# Design review: an antibody Fv against a DUF3717 protein

The target was a DUF3717 domain-containing protein from Pseudomonadota.

Target sequence: MNETVYSIEKIERAVNYWRGVEGPHDGVSLGETASRLANVYGNMIFTHEAVIAARDLDQALIGKIELAIKQQSLPLL

Starting Fv, numbered sequentially along each chain: VH: EVQLVESGGGLVQPGGSLRLSCAASGYTFNIYVMHWVRQAPGKGLEWIGGIYPLNGKIIFSPKFKGRFTISADTSKNTAYLQMNSLRAEDTAVYYCARTQFYLYFAYWGQGTLVTVSS VL: DIQMTQSPSSLSASVGDRVTITCRASSSVNSRYLHWYQQKPGKAPKLLIYSASNLQSGVPSRFSGSRSGTDFTLTISSLQPEDFATYYCQQFERGATFGQGTKVEIK

Structure prediction before any mutation:
């Protein structure tokens, strides 16, 4: 079985991608997807975990991470 | 709206014990790290430790390991600080606070005063 | 563990003054994990700046944060009566550490 993991750096990039997409934000107010990913990120920092297994994330959140990574790697349109 | 309410403070004799509670509402309690921070009168802020309620992971400041324990009851959306063998220098306002993202304290309770005196 | 040393520990200033508060880390701290709080007497601290330089909503633009090396700086460009308070920096790597605070008083 191939086990996908996400580095904390990938999670952080996904947070920042969705913060930009979901409109106005500050340190306290985040959009729905950005907030869910920010929780994952903050918990990884608190527990000192460098990676998280995809199996520990729900399917919808995995899709959001993958979309963010894909969009950040595309040439500017 | 996110609300954090501390309770359980009061006057206690040296050597005594006290359990503080932090009742949380307005968010999904078990997926955010909850912290305890104290402030002695006229002094600065000191982080005691935090708990991730979903899995029970606890991280303590090295200063506070041993006499203090942190726990959470996810069925009551409440975090606890158990303080044992209290000393006069433990006199302080005790805050609970929730971190977010880059681990800044986004939400704070109003604090509960603990006075350790004969 | 990382220690945060704030300076000055207190200052007296007049309305309209430029105020600078410095927080020095004992070892390198990534700017994204360095934050500033304002606390008024009898109140809980309030988030002012997150990740060294990002102003929280509702915080006046006279507040700004910056970094030079291991020194992080909070600046109030023109002090107002409501700015008399105590200010704390905080980092979070393997646990939180606060600076000891800087009390800003009316001259």
């Amino acid at each position: 079985m191939n086990e996908t993991v996400y580095s904390i750096e990938k999670i952080e990039r996904a947070v920042n991608y969705w913060r930009g997409v979901e409109g106005p934000h500050d340190g306290v107010s985040l959009g729905e997807t950005a907030s869910r990913l920010a929780n994952v990120y903050g918990n990884m920092i608190f527990t000192h975990e460098a990676v998280i297994a995809a199996r520990d994330l729900d399917q919808a959140l995995i899709g959001k991470i993958e979309l963010a990574i894909k969009q950040q790697s595309l040439p500017l349109l | 709206e996110v609300q954090l309410v501390e309770s359980g403070g009061g006057l206690v004799q040296p050597g005594g014990s006290l359990r503080l509670s932090c009742a949380a509402s307005g968010y999904t309690f078990n997926i955010y790290v909850m912290h305890w921070v104290r402030q002695a009168p006229g002094k600065g802020l000191e982080w005691i430790g935090g708990i991730y309620p979903l899995n029970g992971k606890i991280i303590f400041s090295p200063k506070f390991k041993g006499r203090f324990t942190i726990s959470a009851d996810t069925s009551k959306n409440t975090a606890y600080l158990q303080m044992n063998s209290l000393r006069a220098e433990d006199t302080a306002v005790y805050y609970c606070a929730r971190t977010q993202f880059y681990l800044y304290f986004a939400y704070w309770g109003q604090g509960t005063l603990v006075t350790v005196s004969s | 563990d990382i220690q945060m040393t704030q300076s000055p520990s207190s200052l007296s200033a007049s309305v309209g003054d430029r105020v600078t508060i410095t927080c020095r880390a004992s070892s390198s701290v990534n700017s994204r994990y360095l934050h500033w709080y304002q606390q008024k007497p009898g109140k809980a601290p309030k988030l002012l700046i997150y990740s060294a330089s990002n102003l929280q909503s509702g915080v006046p633009s006279r507040f700004s944060g910056s970094r030079s090396g291991t020194d992080f700086t909070l600046t109030i460009s023109s002090l107002q009566p409501e700015d008399f308070a105590t200010y704390y920096c905080q980092q979070f790597e393997r646990g939180a550490t606060f600076g000891q605070g800087t009390k800003v008083e009316i001259k």

None of these binders was made or assayed, and all structures and binding effects are computed predictions.

## The contacts around target Phe46 and Tyr41

Step 1 applied VH p.Ile31Leu + p.His35Asn + p.Ile59Thr + p.Ala106Trp to the starting design, the initial baseline. The VH Ile31 backbone had hydrogen-bonded to target Asn43, VH His35 and Ile59 had pressed against target Phe46, and VH Ala106 had grazed target Val28. The variant's predicted binding underperformed the baseline. VH Leu31 added a backbone bond to target Asn39, and VH Thr59 still met target Phe46, but VH Asn35 hardly reached it. Looser packing around that ring may have contributed. CDR-H3 also lost bonds to the target backbone.

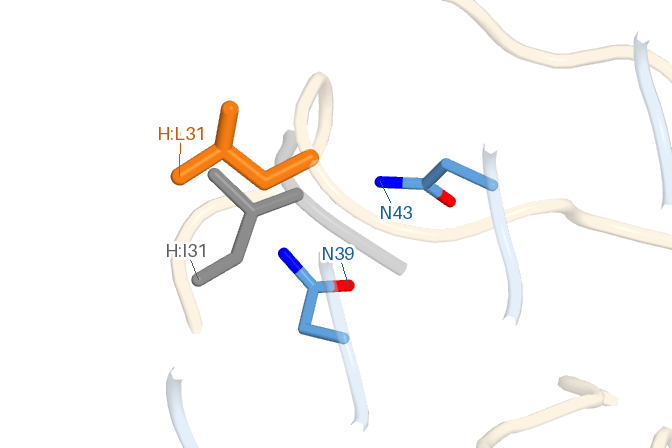
VH p.Ile31Leu beside target Asn39 and Asn43, with the old side chain gray, the new one orange and target residues blue. Each close-up shows one of several predicted models, with close polar atoms joined by dashes; the text counts only contacts that most of the models share.

Step 2 combined VH p.Gly50Ser + p.Phe101Ser + p.Tyr102Ala with VL p.Gln56Asn. In CDR-H3, Phe101 had covered target Val15, Arg19, Ala38 and Tyr41, while VH Tyr102 had touched target Tyr41 and hydrogen-bonded to target Glu12 and Asn16. VH Gly50 had skimmed target Phe46, and VL Gln56 had bonded to target Asp26 and Gly27. Once these mutations were introduced, the modelled interaction weakened sharply. In a different pose, VH Ser101 met target Ile8 and Tyr41, but VH Ala102 and VL Asn56 made no lasting contact. Removing two adjacent rings probably sacrificed too much packing.

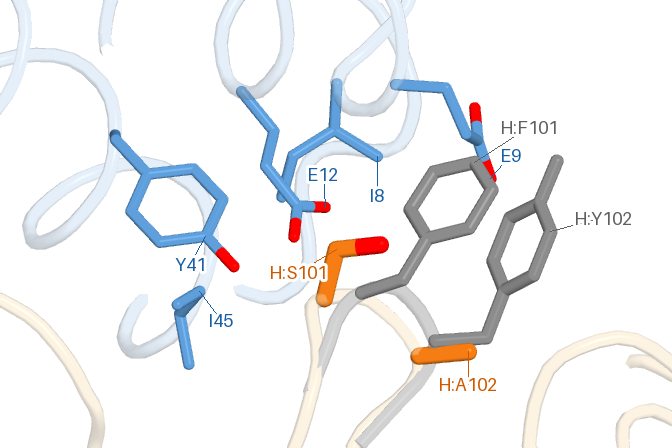
VH p.Phe101Ser + p.Tyr102Ala near target Ile8, Glu9, Glu12, Tyr41 and Ile45, with the old binder laid onto the new pose.

Step 3 introduced VH p.Val33Ile + p.Phe101Pro + p.Tyr104Pro and VL p.Gly95Tyr. VH Val33 had rested on target Phe46, VH Phe101 on the patch around target Ala38, and VH Tyr104 on target Gly27. VL Gly95 had lacked a stable partner. With these in place, the target was predicted to be engaged far worse than by the baseline. No reliable pose emerged. Proline restricts the backbone, so two in CDR-H3 may have distorted the loop.

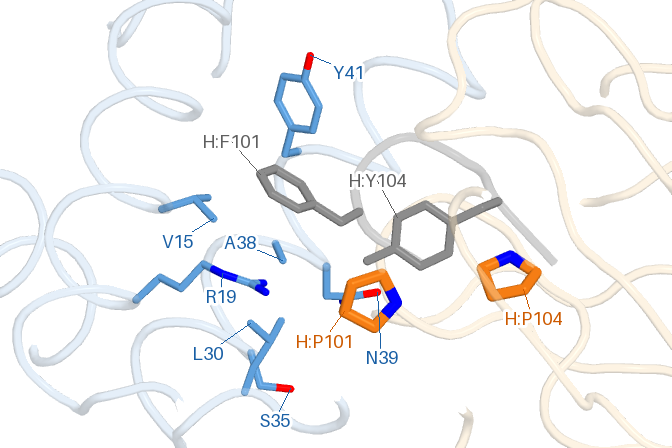
VH p.Phe101Pro + p.Tyr104Pro with target residues including Val15, Arg19, Ala38 and Tyr41.

Step 4 made VH p.Lys57Tyr + p.Tyr102Lys. VH Lys57 had leaned on target Thr47, and VH Tyr102 had contacted target Glu12, Asn16 and Tyr41. Against the target, this form was computed to perform far worse than the baseline, and it could not be placed with confidence. Lysine could in principle pair with target Glu12, but it may have been a poor substitute for a ring against target Tyr41.

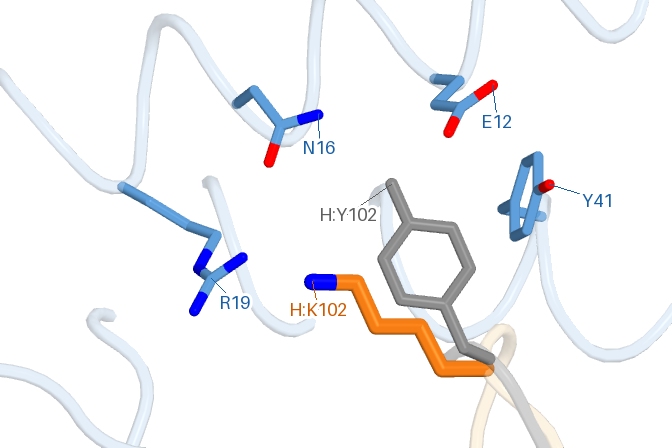
VH p.Tyr102Lys laid onto the earlier pose, near target Glu12, Asn16, Arg19 and Tyr41.

## Target Asn43, Thr47 and the VL flank

Step 5 joined VH p.Ile31Thr + p.Tyr52Ser + p.Tyr104Ser to VL p.Arg32Gly. VH Ile31 and Tyr52 had bonded to target Asn43, with the tyrosine also touching target Phe46. VH Tyr104 had bonded to target Gly27, and VL Arg32 had formed a salt bridge with target Glu12. The variant lost a great deal of predicted affinity and had no dependable pose. Stripping two rings and a charge pair was a plausible cause, though their effects could not be separated.

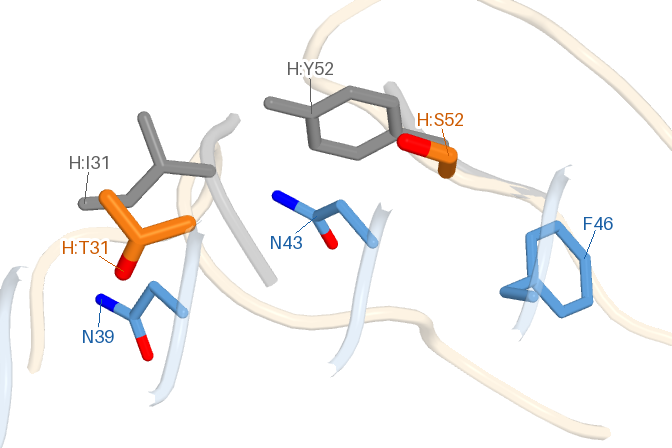
VH p.Tyr52Ser + p.Ile31Thr laid onto the earlier pose, beside target Asn39, Asn43 and Phe46.

Step 6 tried VH p.Lys57Thr alone, replacing the CDR-H2 lysine that had lain against target Thr47. In the modelled complex, the variant bound less favorably than the baseline. Threonine kept that contact, while the distant VL Gln56 lost its hydrogen bonds to target Asp26 and Gly27. The local contacts did not explain the decline.

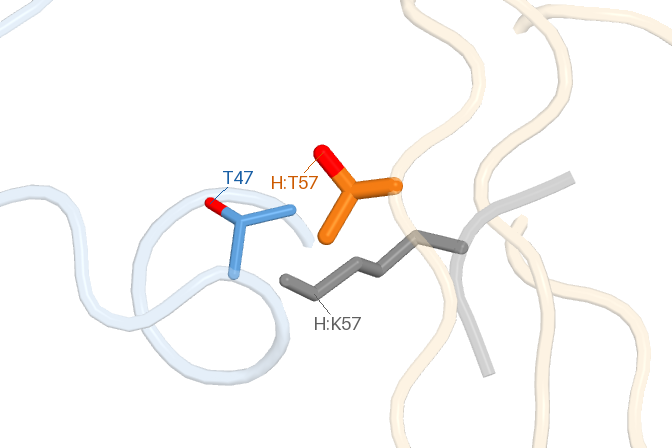
VH p.Lys57Thr next to target Thr47.

Step 7 paired VH p.Gly50Tyr + p.Tyr107Trp with VL p.Tyr33Phe + p.Arg94Ile. VH Gly50 and VL Arg94 had only brushed target Phe46 and His48, respectively. VH Tyr107 had touched target Val28, and VL Tyr33 had met target Tyr41 and Ile45. Predicted binding fell far short of the baseline, and the pose was uncertain. A tyrosine in the space of a glycine may have crowded the site around target Phe46.

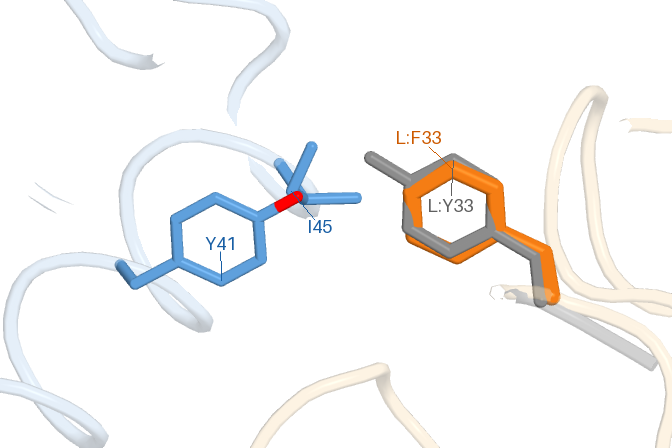
VL p.Tyr33Phe laid onto the earlier pose, with target Tyr41 and Ile45.

## The VH loops, from target Val28 to Phe46

Step 8 made VH p.Ile31Val + p.Val33Ile + p.Gln100Glu + p.Phe101Asp. The first two positions had contacted target Asn43 and Phe46, VH Gln100 had bonded to the backbone of target Gly27 and Val28, and VH Phe101 had spanned target Val15, Arg19, Ala38 and Tyr41. Once these were introduced, the predicted interaction weakened. The pose shifted, and VH Asp101 hydrogen-bonded to target Ser35, but VH Glu100 made almost no contact and VH Tyr102 left target Glu12 and Tyr41. Two adjacent acids may have been costly to remove from water without positive partners.

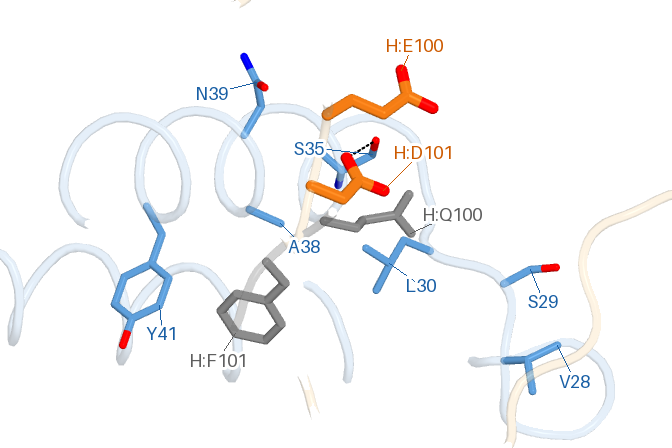
VH p.Phe101Asp + p.Gln100Glu with target residues including Val28, Ser35, Ala38 and Asn39.

Step 9 applied VH p.Val33Ile + p.Tyr104Pro, at residues that had touched target Phe46 and Gly27, respectively. With this pair in place, modelled engagement of the target was worse than the baseline's. VH Ile33 stayed on target Phe46, but VH Pro104 had no lasting contact, the pose moved, and VH Phe101 left target Val15. Proline seemed the likelier cause, although neither mutation was tried alone.

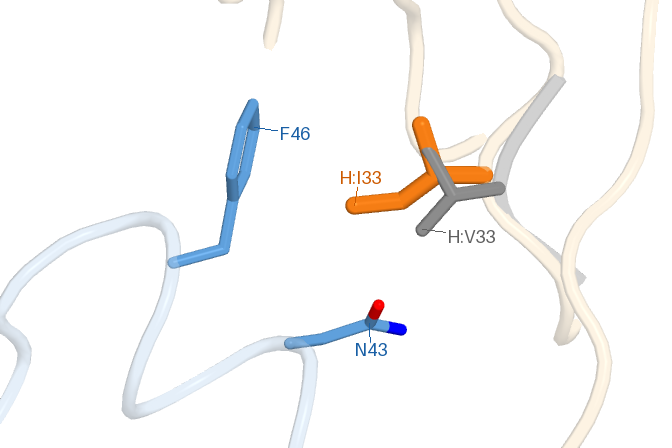
VH p.Val33Ile near target Asn43 and Phe46, with the old binder laid onto the new pose.

Step 10 introduced VH p.Ile31Ser + p.Gly50Ala + p.Tyr52Phe + p.Tyr107Ser. VH Ile31 and Tyr52 had bonded to target Asn43, VH Tyr52 and, faintly, Gly50 had touched target Phe46, and VH Tyr107 had covered target Val28. This form was predicted to perform far worse than the baseline. Without a trustworthy pose, crowding near target Phe46, the missing hydroxyl and lost packing on target Val28 all remained possible reasons.

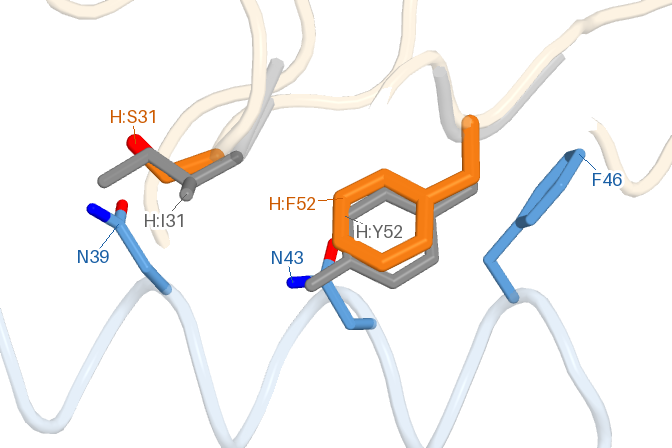
VH p.Tyr52Phe + p.Ile31Ser laid onto the earlier pose, beside target Asn39, Asn43 and Phe46.

## CDR-L1 and the target helix from Ser35 to Ile45

Step 11 made VL p.Tyr33Gly, at a tyrosine that had hydrogen-bonded to target Tyr41 and lain against both it and target Ile45. The variant roughly kept its predicted affinity, and the baseline stayed unchanged. Glycine made no stable contact, but in a shifted pose VH Tyr52 reached target Thr47, VH Phe101 reached target Leu30, and VL Tyr50 bonded to the backbone of target Val28. These gains may have offset the losses.

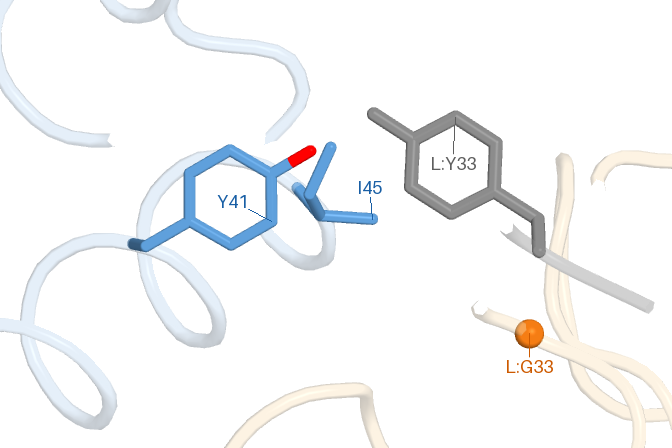
VL p.Tyr33Gly with target Tyr41 and Ile45.

Step 12 combined VH p.Tyr32Asn + p.Tyr52Gln with VL p.Arg32His + p.Tyr50Lys. The VH tyrosines had between them contacted target Ser35, Asn39, Asn43 and Phe46. VL Arg32 had paired with target Glu12, and VL Tyr50 had rested on target Asp26 and Gly27. In the computed complex, the variant bound far less favorably than the baseline. VH Asn32 still bonded to target Asn39, but VH Gln52 missed target Phe46, VL His32 scarcely reached target Glu12, and VL Lys50 found no partner. The losses of aromatic packing and the salt bridge probably added up.

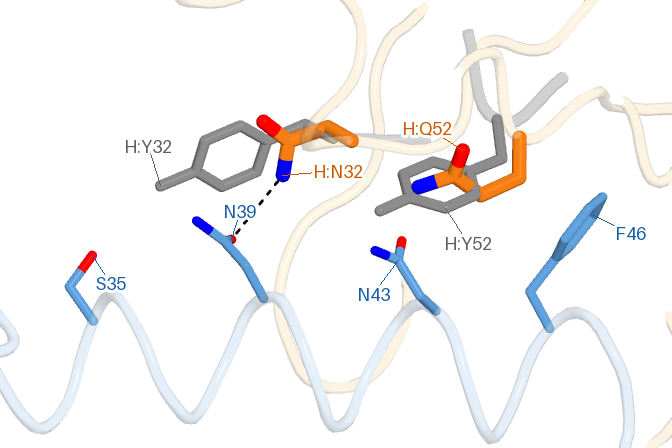
VH p.Tyr52Gln + p.Tyr32Asn with target Ser35, Asn39, Asn43 and Phe46.

Step 13 tried VH p.Phe101His, replacing the ring that had covered target Val15, Arg19, Ala38 and Tyr41. Its predicted binding outperformed the starting design, and it became the baseline. Histidine settled among target Leu30, Ser35, Ala38 and Asn39, hydrogen-bonding to the serine. As the pose shifted, VL Arg32 gained a bond to target Tyr41, while VH Gln100 lost its bonds to the target backbone and VH Tyr102 its bond to target Glu12. A smaller, polar ring apparently suited this partly polar patch.

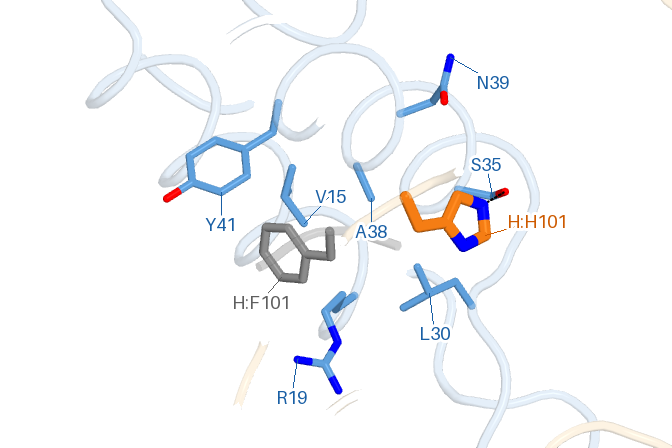
VH p.Phe101His among target Val15, Arg19, Leu30, Ser35, Ala38, Asn39 and Tyr41.

## The CDR-H2 edge and the loops along the helix

Step 14 added VH p.Tyr32Ile + p.Tyr52Ile + p.Leu54Val + p.Asn55Leu. VH Tyr32 had touched target Asn39, and VH Tyr52 had spanned target Asn43, Phe46 and Thr47. VH Leu54 had lacked a steady partner, and VH Asn55 had hydrogen-bonded to target Glu49. Once these were introduced, the computed interaction weakened greatly, leaving no credible pose. Aliphatic side chains probably could not replace the flat rings and hydrogen bonds.

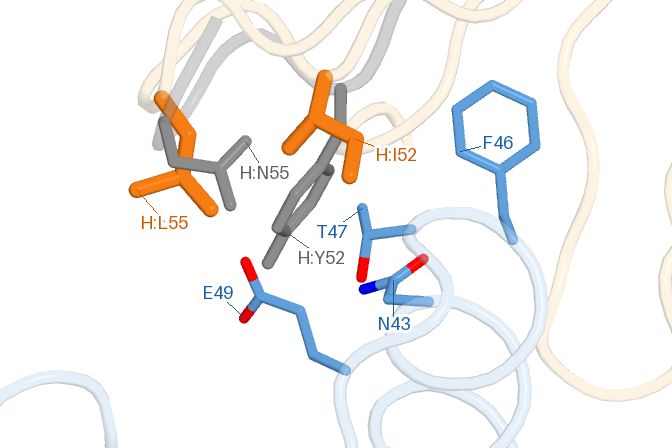
VH p.Tyr52Ile + p.Asn55Leu laid onto the earlier pose, near target Asn43, Phe46, Thr47 and Glu49.

Step 15 made VL p.Tyr33Phe + p.Asn54Gly. VL Tyr33 had bonded to target Tyr41 and touched target Ile45, whereas Asn54 in CDR-L2 had no regular contact. With both in place, the target was predicted to be engaged better, and this became the baseline. VL Phe33 stayed on target Ile45, VL Gly54 remained unengaged, VL Tyr50 gained target Val28, and VH His101 lost its bond to target Ser35. The hydroxyl appeared dispensable, but the contacts did not clearly explain the gain.

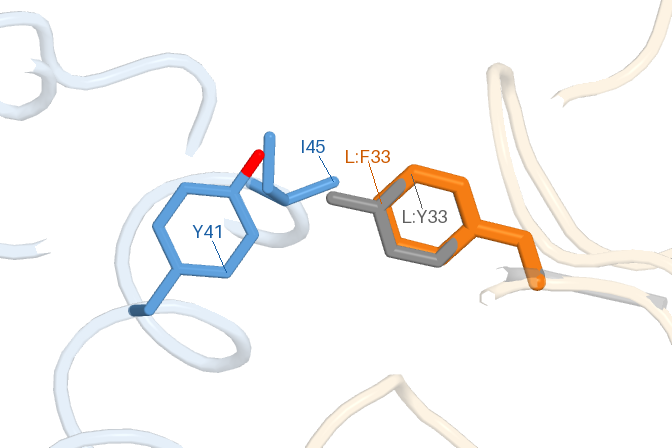
VL p.Tyr33Phe beside target Tyr41 and Ile45.

Step 16 tried VH p.Thr99Ser, at a CDR-H3 residue that had only grazed target Asn39. This form was predicted to perform on a par with the baseline and was not kept. Serine made no persistent contact, suggesting that the threonine methyl mattered little.

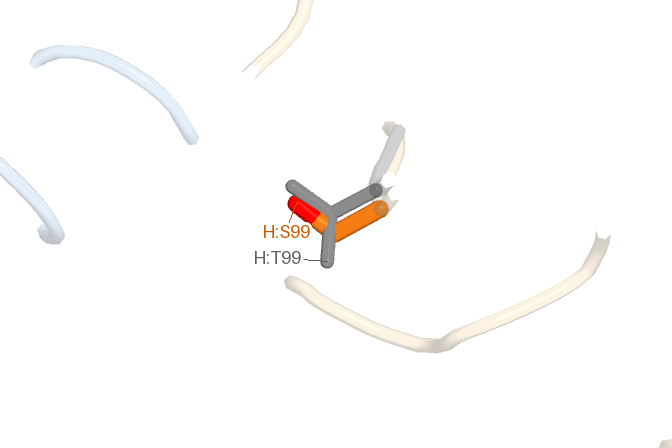
VH p.Thr99Ser, with no target residue close enough to be drawn.

Step 17 applied VH p.Ile31Thr + p.Asn55Tyr + p.Thr99Ser + p.His101Asn. The VH Ile31 backbone had bonded to target Asn39 and Asn43, and VH Asn55 to target Glu49. VH Thr99 had skimmed target Asn39, and VH His101 had sat among target Leu30, Ser35, Ala38 and Asn39. The variant gained predicted affinity and became the baseline. VH Tyr55 lay against target Glu49 and Asp56, hydrogen-bonding to the latter. VH Asn101 restored the bond to target Ser35 and kept a backbone bond to target Asn39. VH Thr31 and Ser99 behaved like their predecessors, while VH Tyr52 lost its bond to target Asn43. The new contacts at VH positions 55 and 101 plausibly helped, though neither was isolated.

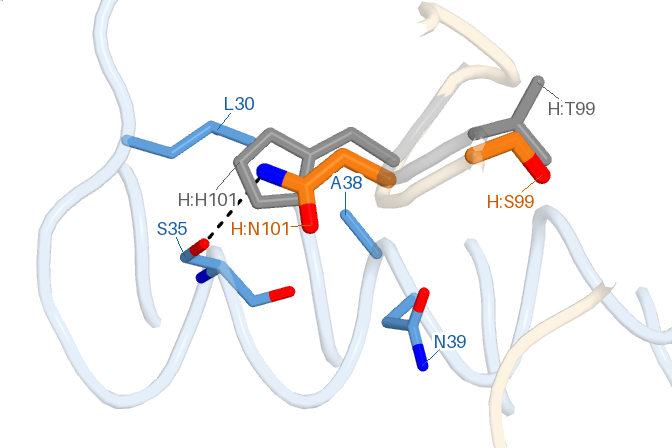
VH p.His101Asn + p.Thr99Ser with target Leu30, Ser35, Ala38 and Asn39.

## The whole interface

The step 17 design was the best overall, with a confidently modelled interface and far better predicted binding than the start. It carried VH p.Ile31Thr + p.Asn55Tyr + p.Thr99Ser + p.Phe101Asn and VL p.Tyr33Phe + p.Asn54Gly.

Final Fv: VH: EVQLVESGGGLVQPGGSLRLSCAASGYTFNTYVMHWVRQAPGKGLEWIGGIYPLYGKIIFSPKFKGRFTISADTSKNTAYLQMNSLRAEDTAVYYCARSQNYLYFAYWGQGTLVTVSS VL: DIQMTQSPSSLSASVGDRVTITCRASSSVNSRFLHWYQQKPGKAPKLLIYSASGLQSGVPSRFSGSRSGTDFTLTISSLQPEDFATYYCQQFERGATFGQGTKVEIK

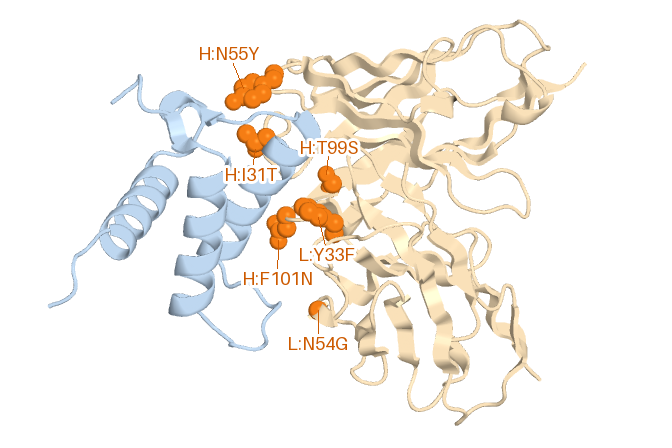
The final complex, with the target pale blue, the binder pale orange and side chains that differ from the start as orange spheres.

The predictions favored a largely hydrophobic and aromatic enclosure for target Phe46, built from VH Val33, His35, Tyr52, Ile59 and Leu103 and VL Phe92. They also favored designs that kept the VH Tyr102 ring against target Tyr41, the positive VL Arg32 opposite target Glu12, and lysine over threonine at VH position 57.

The clearest preference was at VH position 101, for a neutral polar side chain facing target Ser35 and Asn39: histidine helped on its own, and asparagine belonged to the best combination. Tyrosine at VH position 55, reaching target Asp56, and phenylalanine at VL position 33, on target Ile45, were favored alongside other mutations. VH position 31 bonded through its backbone and accepted threonine, and the initial hydrogen bonds to target Asp26, Gly27 and Val28 appeared expendable.

The predictions disfavored prolines or paired acids in CDR-H3, anything larger than glycine at VH position 50, and removing several interface rings at once, although each of these cautions rested on combined mutations.